A nanobody against a DUF1492 protein

The surface this nanobody covers on the DUF1492 domain-containing protein from Peptacetobacter is largely helical, a patch of nonpolar side chains with charged ones around it. All structures and binding changes here come from computer prediction rather than laboratory measurement.

Target sequence: MATLITRLKDKDCIKVTEEILKEYKYIKLGLKTLREQLELIDEDIISLPAVGCSERVQMSPSGSPTEDSALEIIEQKKMIEKKIEENEALIKAVDRGLNNLDLIHRQVIEYTMIDKQSWVYICDKLKYSETQLREKKKEAIKSLSYALFGYDISDEDDLLKRI

Starting nanobody: QVQLQESGGGLVQPGGSLRLSCAASGSISDYNAIGWYRQAPGKQREQVATIYFGIIRLYADSVKGRFTISRDNAKNTVYLQMNSLKPEDTAVYYCNAAKFGGGSRPKESWGQGTQVTVSS

Predicted starting complex, target first:
């Protein structure tokens, strides 16, 4: 019965989008940590006899524990680079989605989901009623969900009403 | 197109634990949702745990706090650690990988499933 996309229910896309927005600051902080780890690994690679200042083969008569260590460090680097690429791609997709919102929709998401401000503060700051801002929040999350998942929604108003 | 093979199912007593493995042939990095679904007899297949975009883990409410999804990119494998198992967790568990967004046509791959039975 389900097509490929229909298994990814509207409510799951909305829920994941909300979780990403709530975790936005922590995802960015984690990127900084990963980049620092990558710098430390690069220092380790530079100090390896096979990689450092020379292409000289290490001439150890004891076998290749140094080659095994070098391969492990290089593989570890690739794992961290891939994780950085995934996190950067997600942050870029969220930022593009936020930049495509008009000002009021973007502000409501930033205040409610990223900065986690109270509704009293937000209504006073933006000069809208809470009812108006909750509706704009639902619209913004739907738009961000589409930016992240890219699926074809046959009725955007119907999807918005479901959240 | 990735091929997925589940393992680690079996019979376990209530309160017990199992770890399911999903080994992928081919790169799972082409996919931005990887996880586990289950289907009990007479019921529809339901989401259990999924990693979205390599970062966000979504769990079904019925398993939250008891199940943990993880991924080992070096082994191209996704795991489901199932603790405090209950009879209602009895089902066939399927691994799923999906790609959506990014202007590409959606794609999806399923494993053949592994049976988990929780019974006294």
């Amino acid at each position: 019965m389900a097509t490929l996309i229909t298994r990814l229910k509207d409510k799951d896309c909305i829920k994941v989008t909300e979780e990403i927005l709530k975790e936005y600051k922590y995802i960015k902080l984690g990127l900084k940590t990963l980049r620092e780890q990558l710098e430390l690994i690069d220092e380790d690679i530079i100090s390896l006899p096979a990689v450092g200042c020379s292409e000289r083969v290490q001439m150890s008569p004891s076998g290749s524990p140094t080659e095994d260590s070098a391969l492990e460090i290089i593989e570890q680097k690739k794992m961290i680079e891939k994780k950085i690429e995934e996190n950067e791609a997600l942050i870029k997709a969220v930022d593009r989605g936020l930049n495509n919102l008009d000002l009021i929709h973007r502000q409501v998401i930033e205040y409610t989901m990223i900065d986690k401000q109270s509704w009293v503060y937000i209504c006073d700051k933006l000069k809208y009623s809470e009812t108006q801002l909750r509706e704009k929040k639902k619209e913004a999350i739907k738009s961000l969900s589409y930016a992240l998942f890219g699926y074809d929604i046959s009725d955007e108003d119907d999807l918005l009403k479901r959240i | 197109q990735v091929q997925l093979q589940e393992s680690g199912g079996g019979l376990v007593q209530p309160g017990g634990s199992l770890r399911l493995s999903c080994a992928a042939s081919g790169s799972i990095s082409d996919y931005n949702a990887i996880g586990w679904y289950r289907q009990a007899p007479g019921k529809q297949r339901e989401q259990v745990a999924t990693i979205y975009f390599g970062i966000i883990r979504l769990y079904a409410d019925s398993v939250k706090g008891r199940f943990t999804i993880s991924r080992d990119n070096a082994k191209n494998t996704v795991y489901l650690q199932m603790n405090s198992l209950k009879p209602e967790d009895t089902a066939v568990y399927y691994c799923n990988a999906a790609k959506f967004g990014g202007g590409s046509r959606p794609k999806e791959s399923w494993g053949q499933g592994t049976q988990v039975t929780v019974s006294s």

Numbering runs sequentially along each chain, not by an antibody scheme. Every mutation is in the nanobody, whose binding loops are CDR1, CDR2 and CDR3. Each variant is built on and compared with the baseline, the best design so far, and its mutations carry forward only if it does better.

Problem. In CDR3, G101 forms a backbone hydrogen bond with target F149, and G102 has no steady contact. Is G101R with G102R predicted to gain or lose affinity?

Solution. It loses predicted affinity. R102 packs on target Y146 and bonds through its backbone to G150 and D152, but R101 only grazes the surface. The nanobody shifts, and its E108 and W110 leave target L4 and R7. Two long side chains replacing flexible glycines may be hard to accommodate.

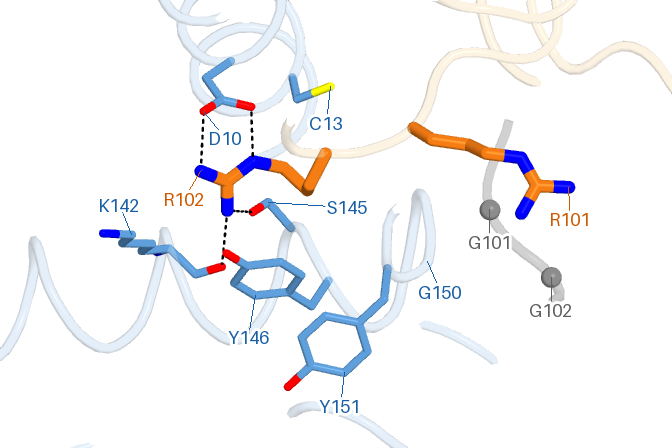
G101R and G102R near target Y146 and G150, with old side chains gray, new ones orange and target residues blue. Each close-up shows one of several predicted models, with close polar atoms joined by dashes; the description keeps to bonds found in a majority of the models.

Problem. G54 in CDR2 brushes target E86, and F100 in CDR3 rests on target L8 and F149. Is G54N with F100M modelled as better, worse or the same?

Solution. About the same. N54 hydrogen-bonds to target E86, M100 packs on K9 and F149, and nanobody Q47 and Y52 bond to target D12. Losses, including nanobody R71's salt bridge to E86, may cancel these gains.

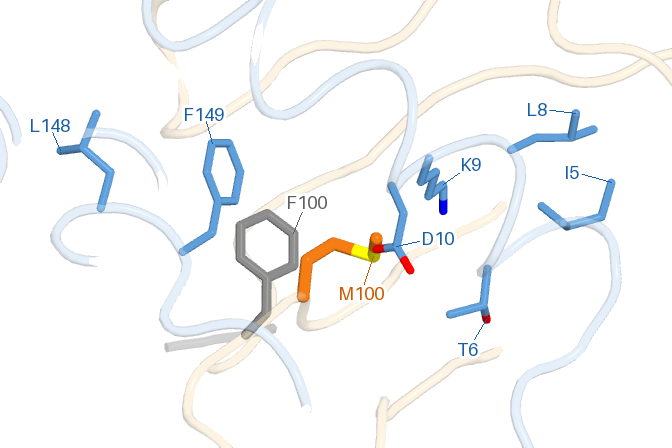
F100M near target L8, K9 and F149.

Problem. In CDR3, F100 lies against target L8 and F149, and E108 against L4. How do F100K and E108I affect predicted recognition?

Solution. Recognition suffers greatly. Both new side chains hardly reach the target, and nanobody W110 loses target R7. A charged lysine is probably a poor substitute for a ring on nonpolar surface, though E108I may contribute.

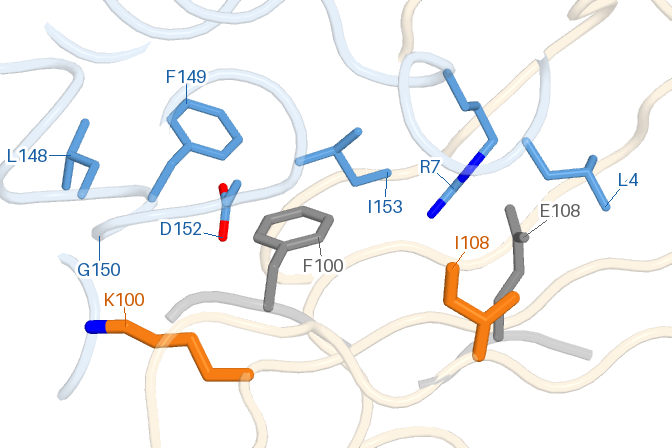
F100K and E108I near target L4, R7 and F149.

Problem. In CDR2, Y52 contacts target L8, V16 and F149, while F53 contacts V16, I20, L90 and L148. Does Y52F with F53M improve predicted binding, or is it a liability?

Solution. It is a severe liability, leaving no reliable placement on the target. Both replacements are nonpolar, so the site may need something more specific: the tyrosine hydroxyl, the flat ring at 53, or both.

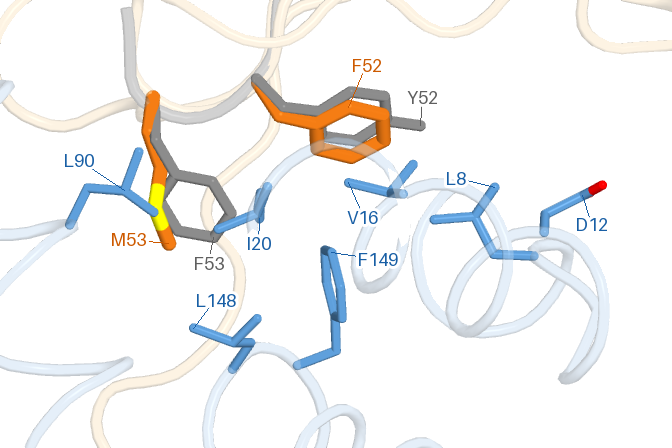
Y52F and F53M near target V16, I20 and L90.

Problem. Y52 sits on target L8, V16 and F149, while Y59, also in CDR2, has no steady contact. Is Y52N with Y59W expected to increase affinity?

Solution. No, a large decrease is expected, and the model cannot settle on a pose. Small, polar asparagine probably covers this nonpolar surface poorly, although Y59W could also be responsible.

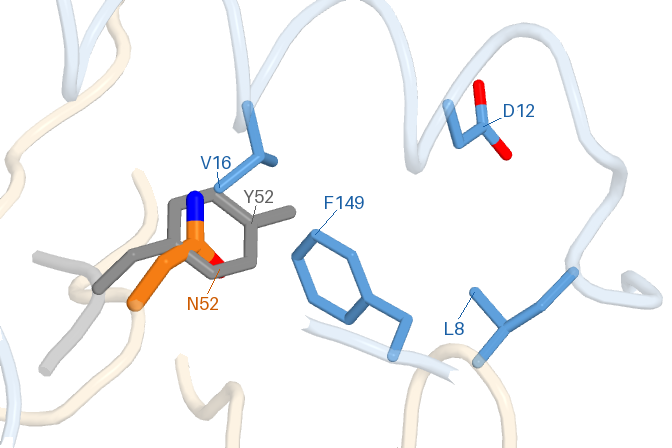
Y52N near target L8, V16 and F149.

Problem. Y52 touches target L8, V16 and F149, and I56 in CDR2 touches E19 and I20. Report the expected outcome of Y52L with I56L.

Solution. Binding is likely impaired. L52 keeps the tyrosine's partners, but L56 holds only target I20, and nanobody L58 loses target K15. The leucines preserve nonpolar character but perhaps not the required shape.

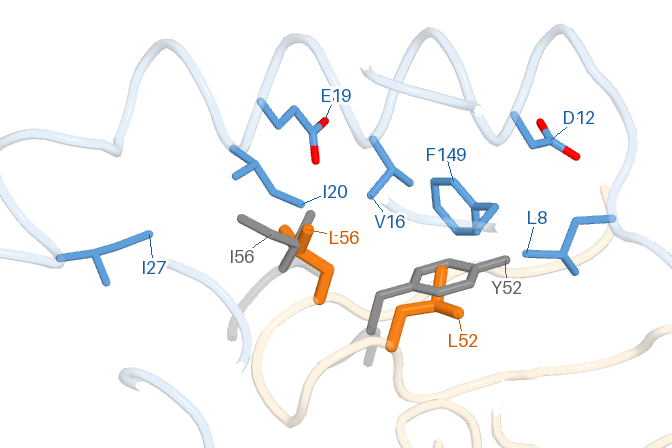
Y52L and I56L near target V16, E19 and I20.

Problem. S27 in CDR1 skims target K82, and F53 nestles among target V16, I20, L90 and L148. Does S27R with F53D gain or lose predicted affinity?

Solution. It loses heavily, with no dependable pose. Burying aspartate's charge among nonpolar side chains is the likelier cause, though R27 might also repel target K82.

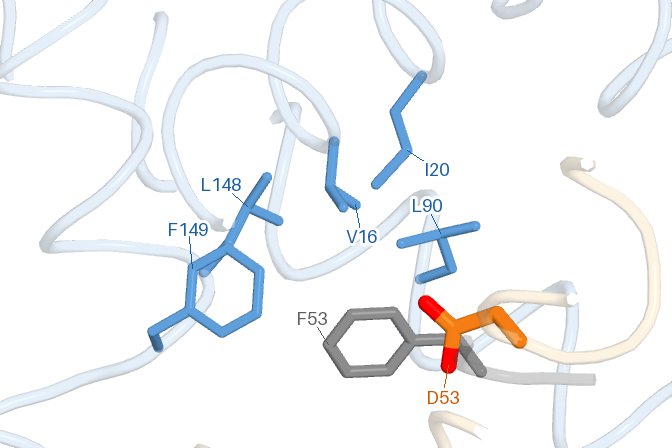
F53D near target I20, L90 and L148.

Problem. I55 in CDR2 packs on target I27 and N87, and F100 on L8 and F149. Is I55N with F100I predicted to be better, worse or the same?

Solution. Far worse. N55 hydrogen-bonds to target N87 but gives up I27, and I100 keeps only F149. Nanobody Y52, E108 and W110 also lose contacts. The new bond apparently cannot repay the lost packing.

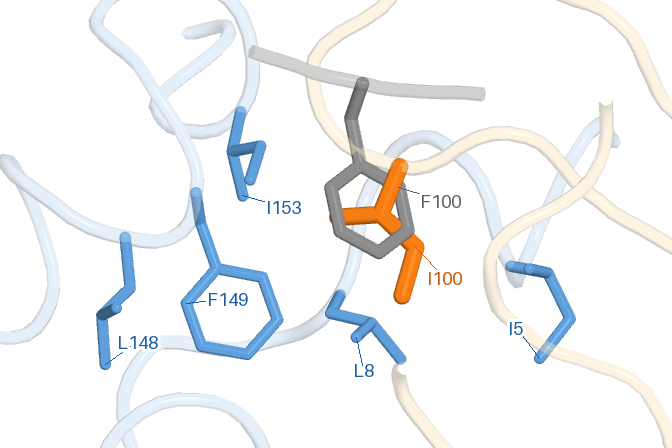
F100I near target L8 and F149.

Problem. I55 meets target I27 and N87, and G101 bonds to the backbone of target F149. What do I55V and G101R do to predicted recognition?

Solution. Recognition improves, and this variant becomes the baseline. V55 packs on target I27, E86, N87 and L90, suggesting that a smaller branched side chain seats more closely. R101 makes only glancing contact, but nanobody G102 gains a backbone bond to target G150. The pose shifts, releasing target L4 and R7. Neither mutation is tested alone, but G101R is evidently tolerable here, casting suspicion on its earlier partner, G102R.

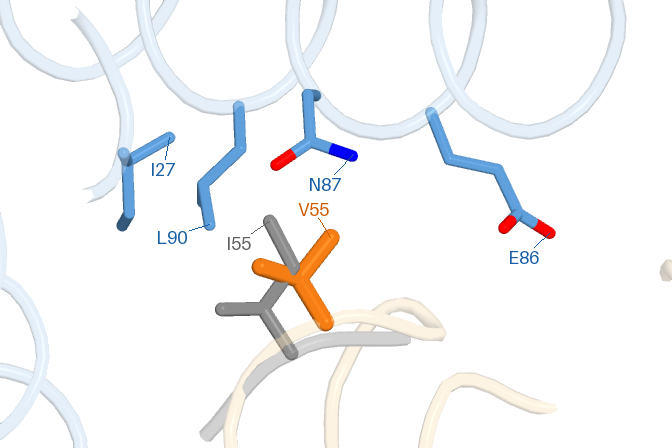
I55V near target I27, E86, N87 and L90.

Problem. N32 in CDR1 grazes target F149, and F53 now packs on target I20, L90, L148 and F149. Is N32E with F53Y a predicted improvement or a liability?

Solution. It is a major liability. Y53 keeps most of that packing and bonds to the backbone of target L148, but nanobody V55 loses target E86 and N87. E32 has no steady contact. The added hydroxyl may push CDR2 out of place, or the new charge may be unwelcome.

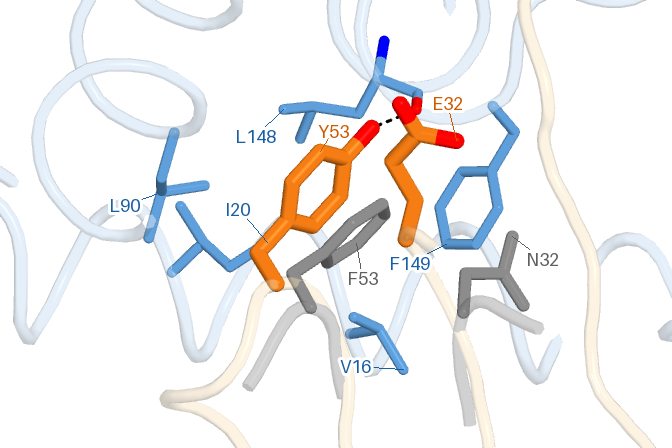
N32E and F53Y near target I20, L90, L148 and F149.

Problem. G54 brushes target E86, and F100 now packs only on target F149. Is G54A with F100M expected to increase affinity?

Solution. Yes, an increase is expected, and this becomes the baseline. A54 packs on target E86, while M100 spreads across D12, C13 and F149, although nanobody L58 loses target K15 and V16. A methyl group and a flexible chain plausibly fill gaps. F100M was part of a neutral variant earlier, so its partner mutation or the baseline may matter.

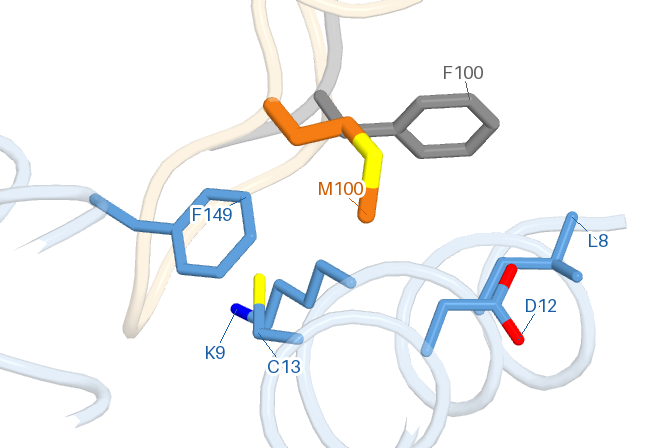
F100M near target D12, C13 and F149.

Problem. V55 contacts target I27, E86, N87 and L90, and M100 contacts D12, C13 and F149. Report the expected outcome of V55M with M100Y.

Solution. Binding is likely much impaired. In a shifted pose, M55 retains only target I27, and Y100 lies on L8 and F149, away from D12 and C13. Methionine may be too long for valine's niche.

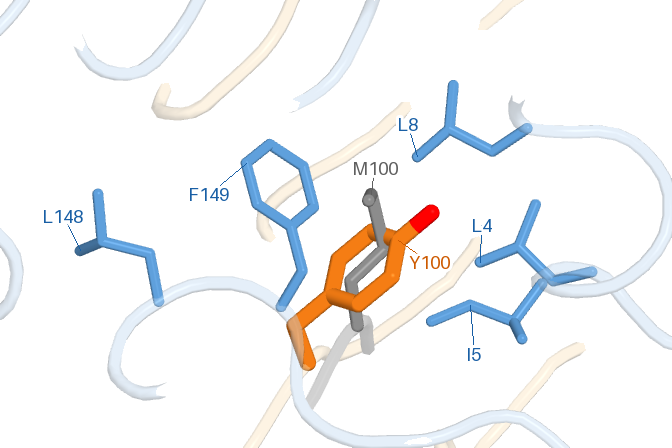
M100Y near target L8 and F149.

Problem. M100 covers target D12, C13 and F149, and S104 in CDR3 hydrogen-bonds to target D152. Does M100Y with S104R gain or lose predicted affinity?

Solution. It loses affinity. Y100 keeps methionine's partners, while R104 touches target D152 without the hydrogen bond. Opposite charges do not guarantee a salt bridge, and the lost bond may matter, though tyrosine could also fit less well.

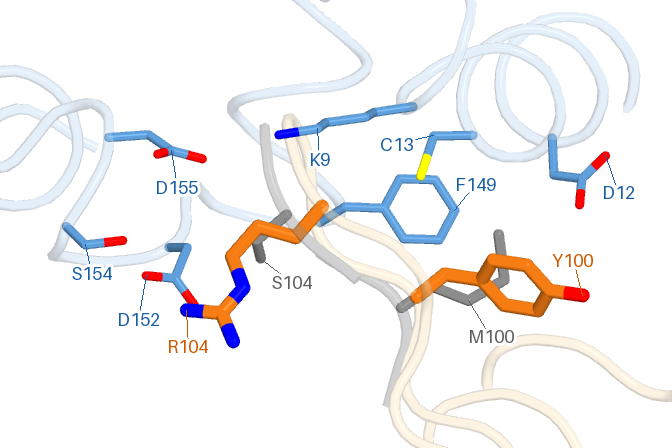
M100Y and S104R near target C13, F149 and D152.

Problem. V55 sits among target I27, E86, N87 and L90, and G103 in CDR3 skims D10 and Y151. Is V55P with G103A modelled as better, worse or the same?

Solution. Far worse, and no trustworthy pose emerges. Proline may distort CDR2, or alanine may restrict a CDR3 turn that relies on glycine.

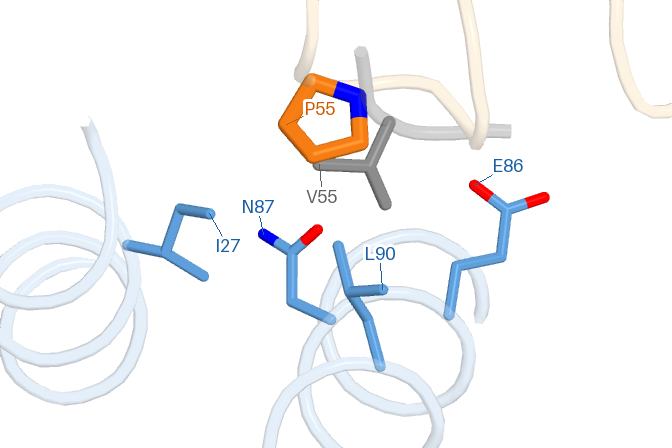
V55P near target I27, E86, N87 and L90.

Problem. L58 in CDR2 packs on target E19, and R101 lightly touches target C13, F149, G150 and D152. How do L58N and R101H affect predicted recognition?

Solution. Recognition looks essentially the same. H101 is as peripheral as arginine, N58 has no steady contact, and nanobody I56 loses target I20. New hydrogen bonds from framework Y37 to target D10 and K11 may compensate.

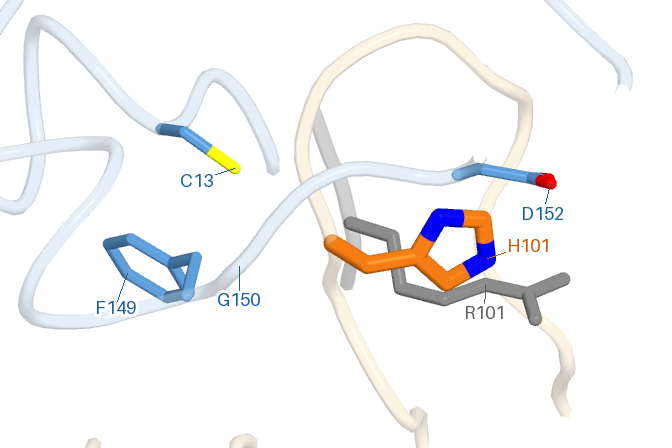
R101H near target C13, F149, G150 and D152.

Problem. G102 bonds to the backbone of target G150, and R105 in CDR3 grazes target A2 and K9. Is G102P with R105E a predicted improvement or a liability?

Solution. Neither, it is neutral. P102 trades the bond for packing on target C13, Y146 and F149, apparently an even exchange. E105 has no steady contact, which may explain why reversing the charge seems to matter little.

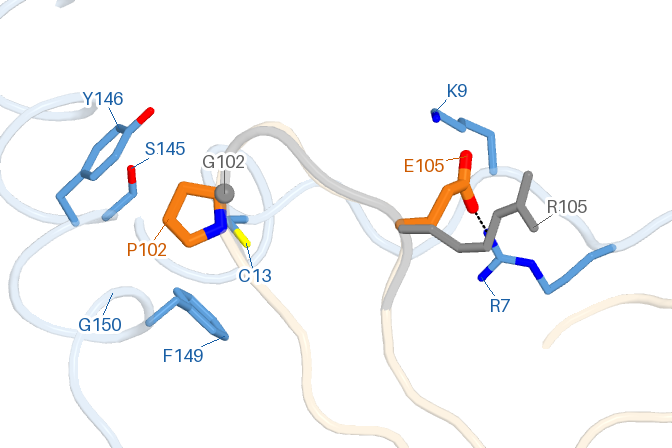
G102P and R105E near target K9, C13, Y146 and F149.

Problem. I56 rests on target I20 and E23, and L58 on E19. Is I56P with L58S expected to increase affinity?

Solution. No, a steep decrease is expected, with no reliable pose. Since an earlier variant tolerates a polar residue at 58, proline disrupting CDR2 is the stronger suspect.

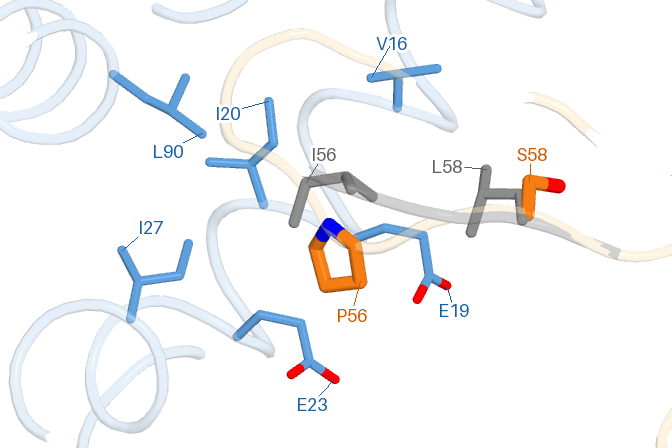
I56P and L58S near target E19, I20 and E23.

Problem. Y52 packs on target V16, and F53 on I20, L90, L148 and F149. Report the expected outcome of Y52H with F53V.

Solution. Binding is likely badly impaired, and the nanobody's placement is uncertain. Valine probably underfills the nonpolar pocket, and histidine may cover target V16 poorly.

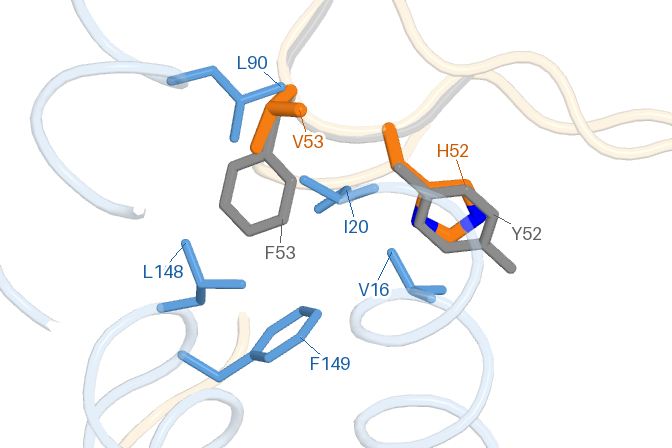
Y52H and F53V near target V16, I20, L90 and L148.

The best design carries G54A, I55V, F100M and G101R. It is predicted to bind far better than the start, with a confidently modelled interface.

Final nanobody: QVQLQESGGGLVQPGGSLRLSCAASGSISDYNAIGWYRQAPGKQREQVATIYFAVIRLYADSVKGRFTISRDNAKNTVYLQMNSLKPEDTAVYYCNAAKMRGGSRPKESWGQGTQVTVSS

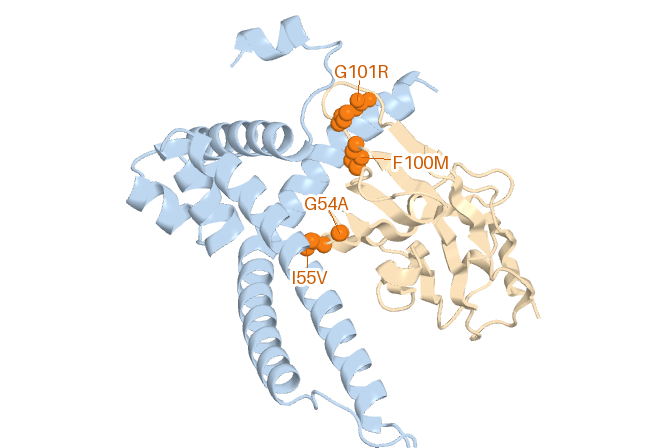
The final complex, with the target pale blue, the nanobody pale orange and side chains that differ from the start as orange spheres.

Because mutations come in pairs, preferences at single positions are inferences. The predictions favor an interface centered on CDR2, with nanobody Y52 on target V16 and F53 among target I20, L90, L148 and F149. Every variant altering either aromatic fares worse. Beside them, the predictions favor a small alanine at 54 against target E86, a compact valine at 55 against I27, N87 and L90, and isoleucine at 56 against I20 and E23.

In CDR3, they favor flexible, nonpolar methionine at 100 over target D12, C13 and F149, and serine at 104 bonding to D152. Position 102 accepts glycine or proline, while 58, 101 and 105 appear more forgiving. They disfavor charge at 53 or 100, proline at 55 or 56, a long side chain at 55 or 102, and hydrogen bonds gained at the cost of nonpolar packing.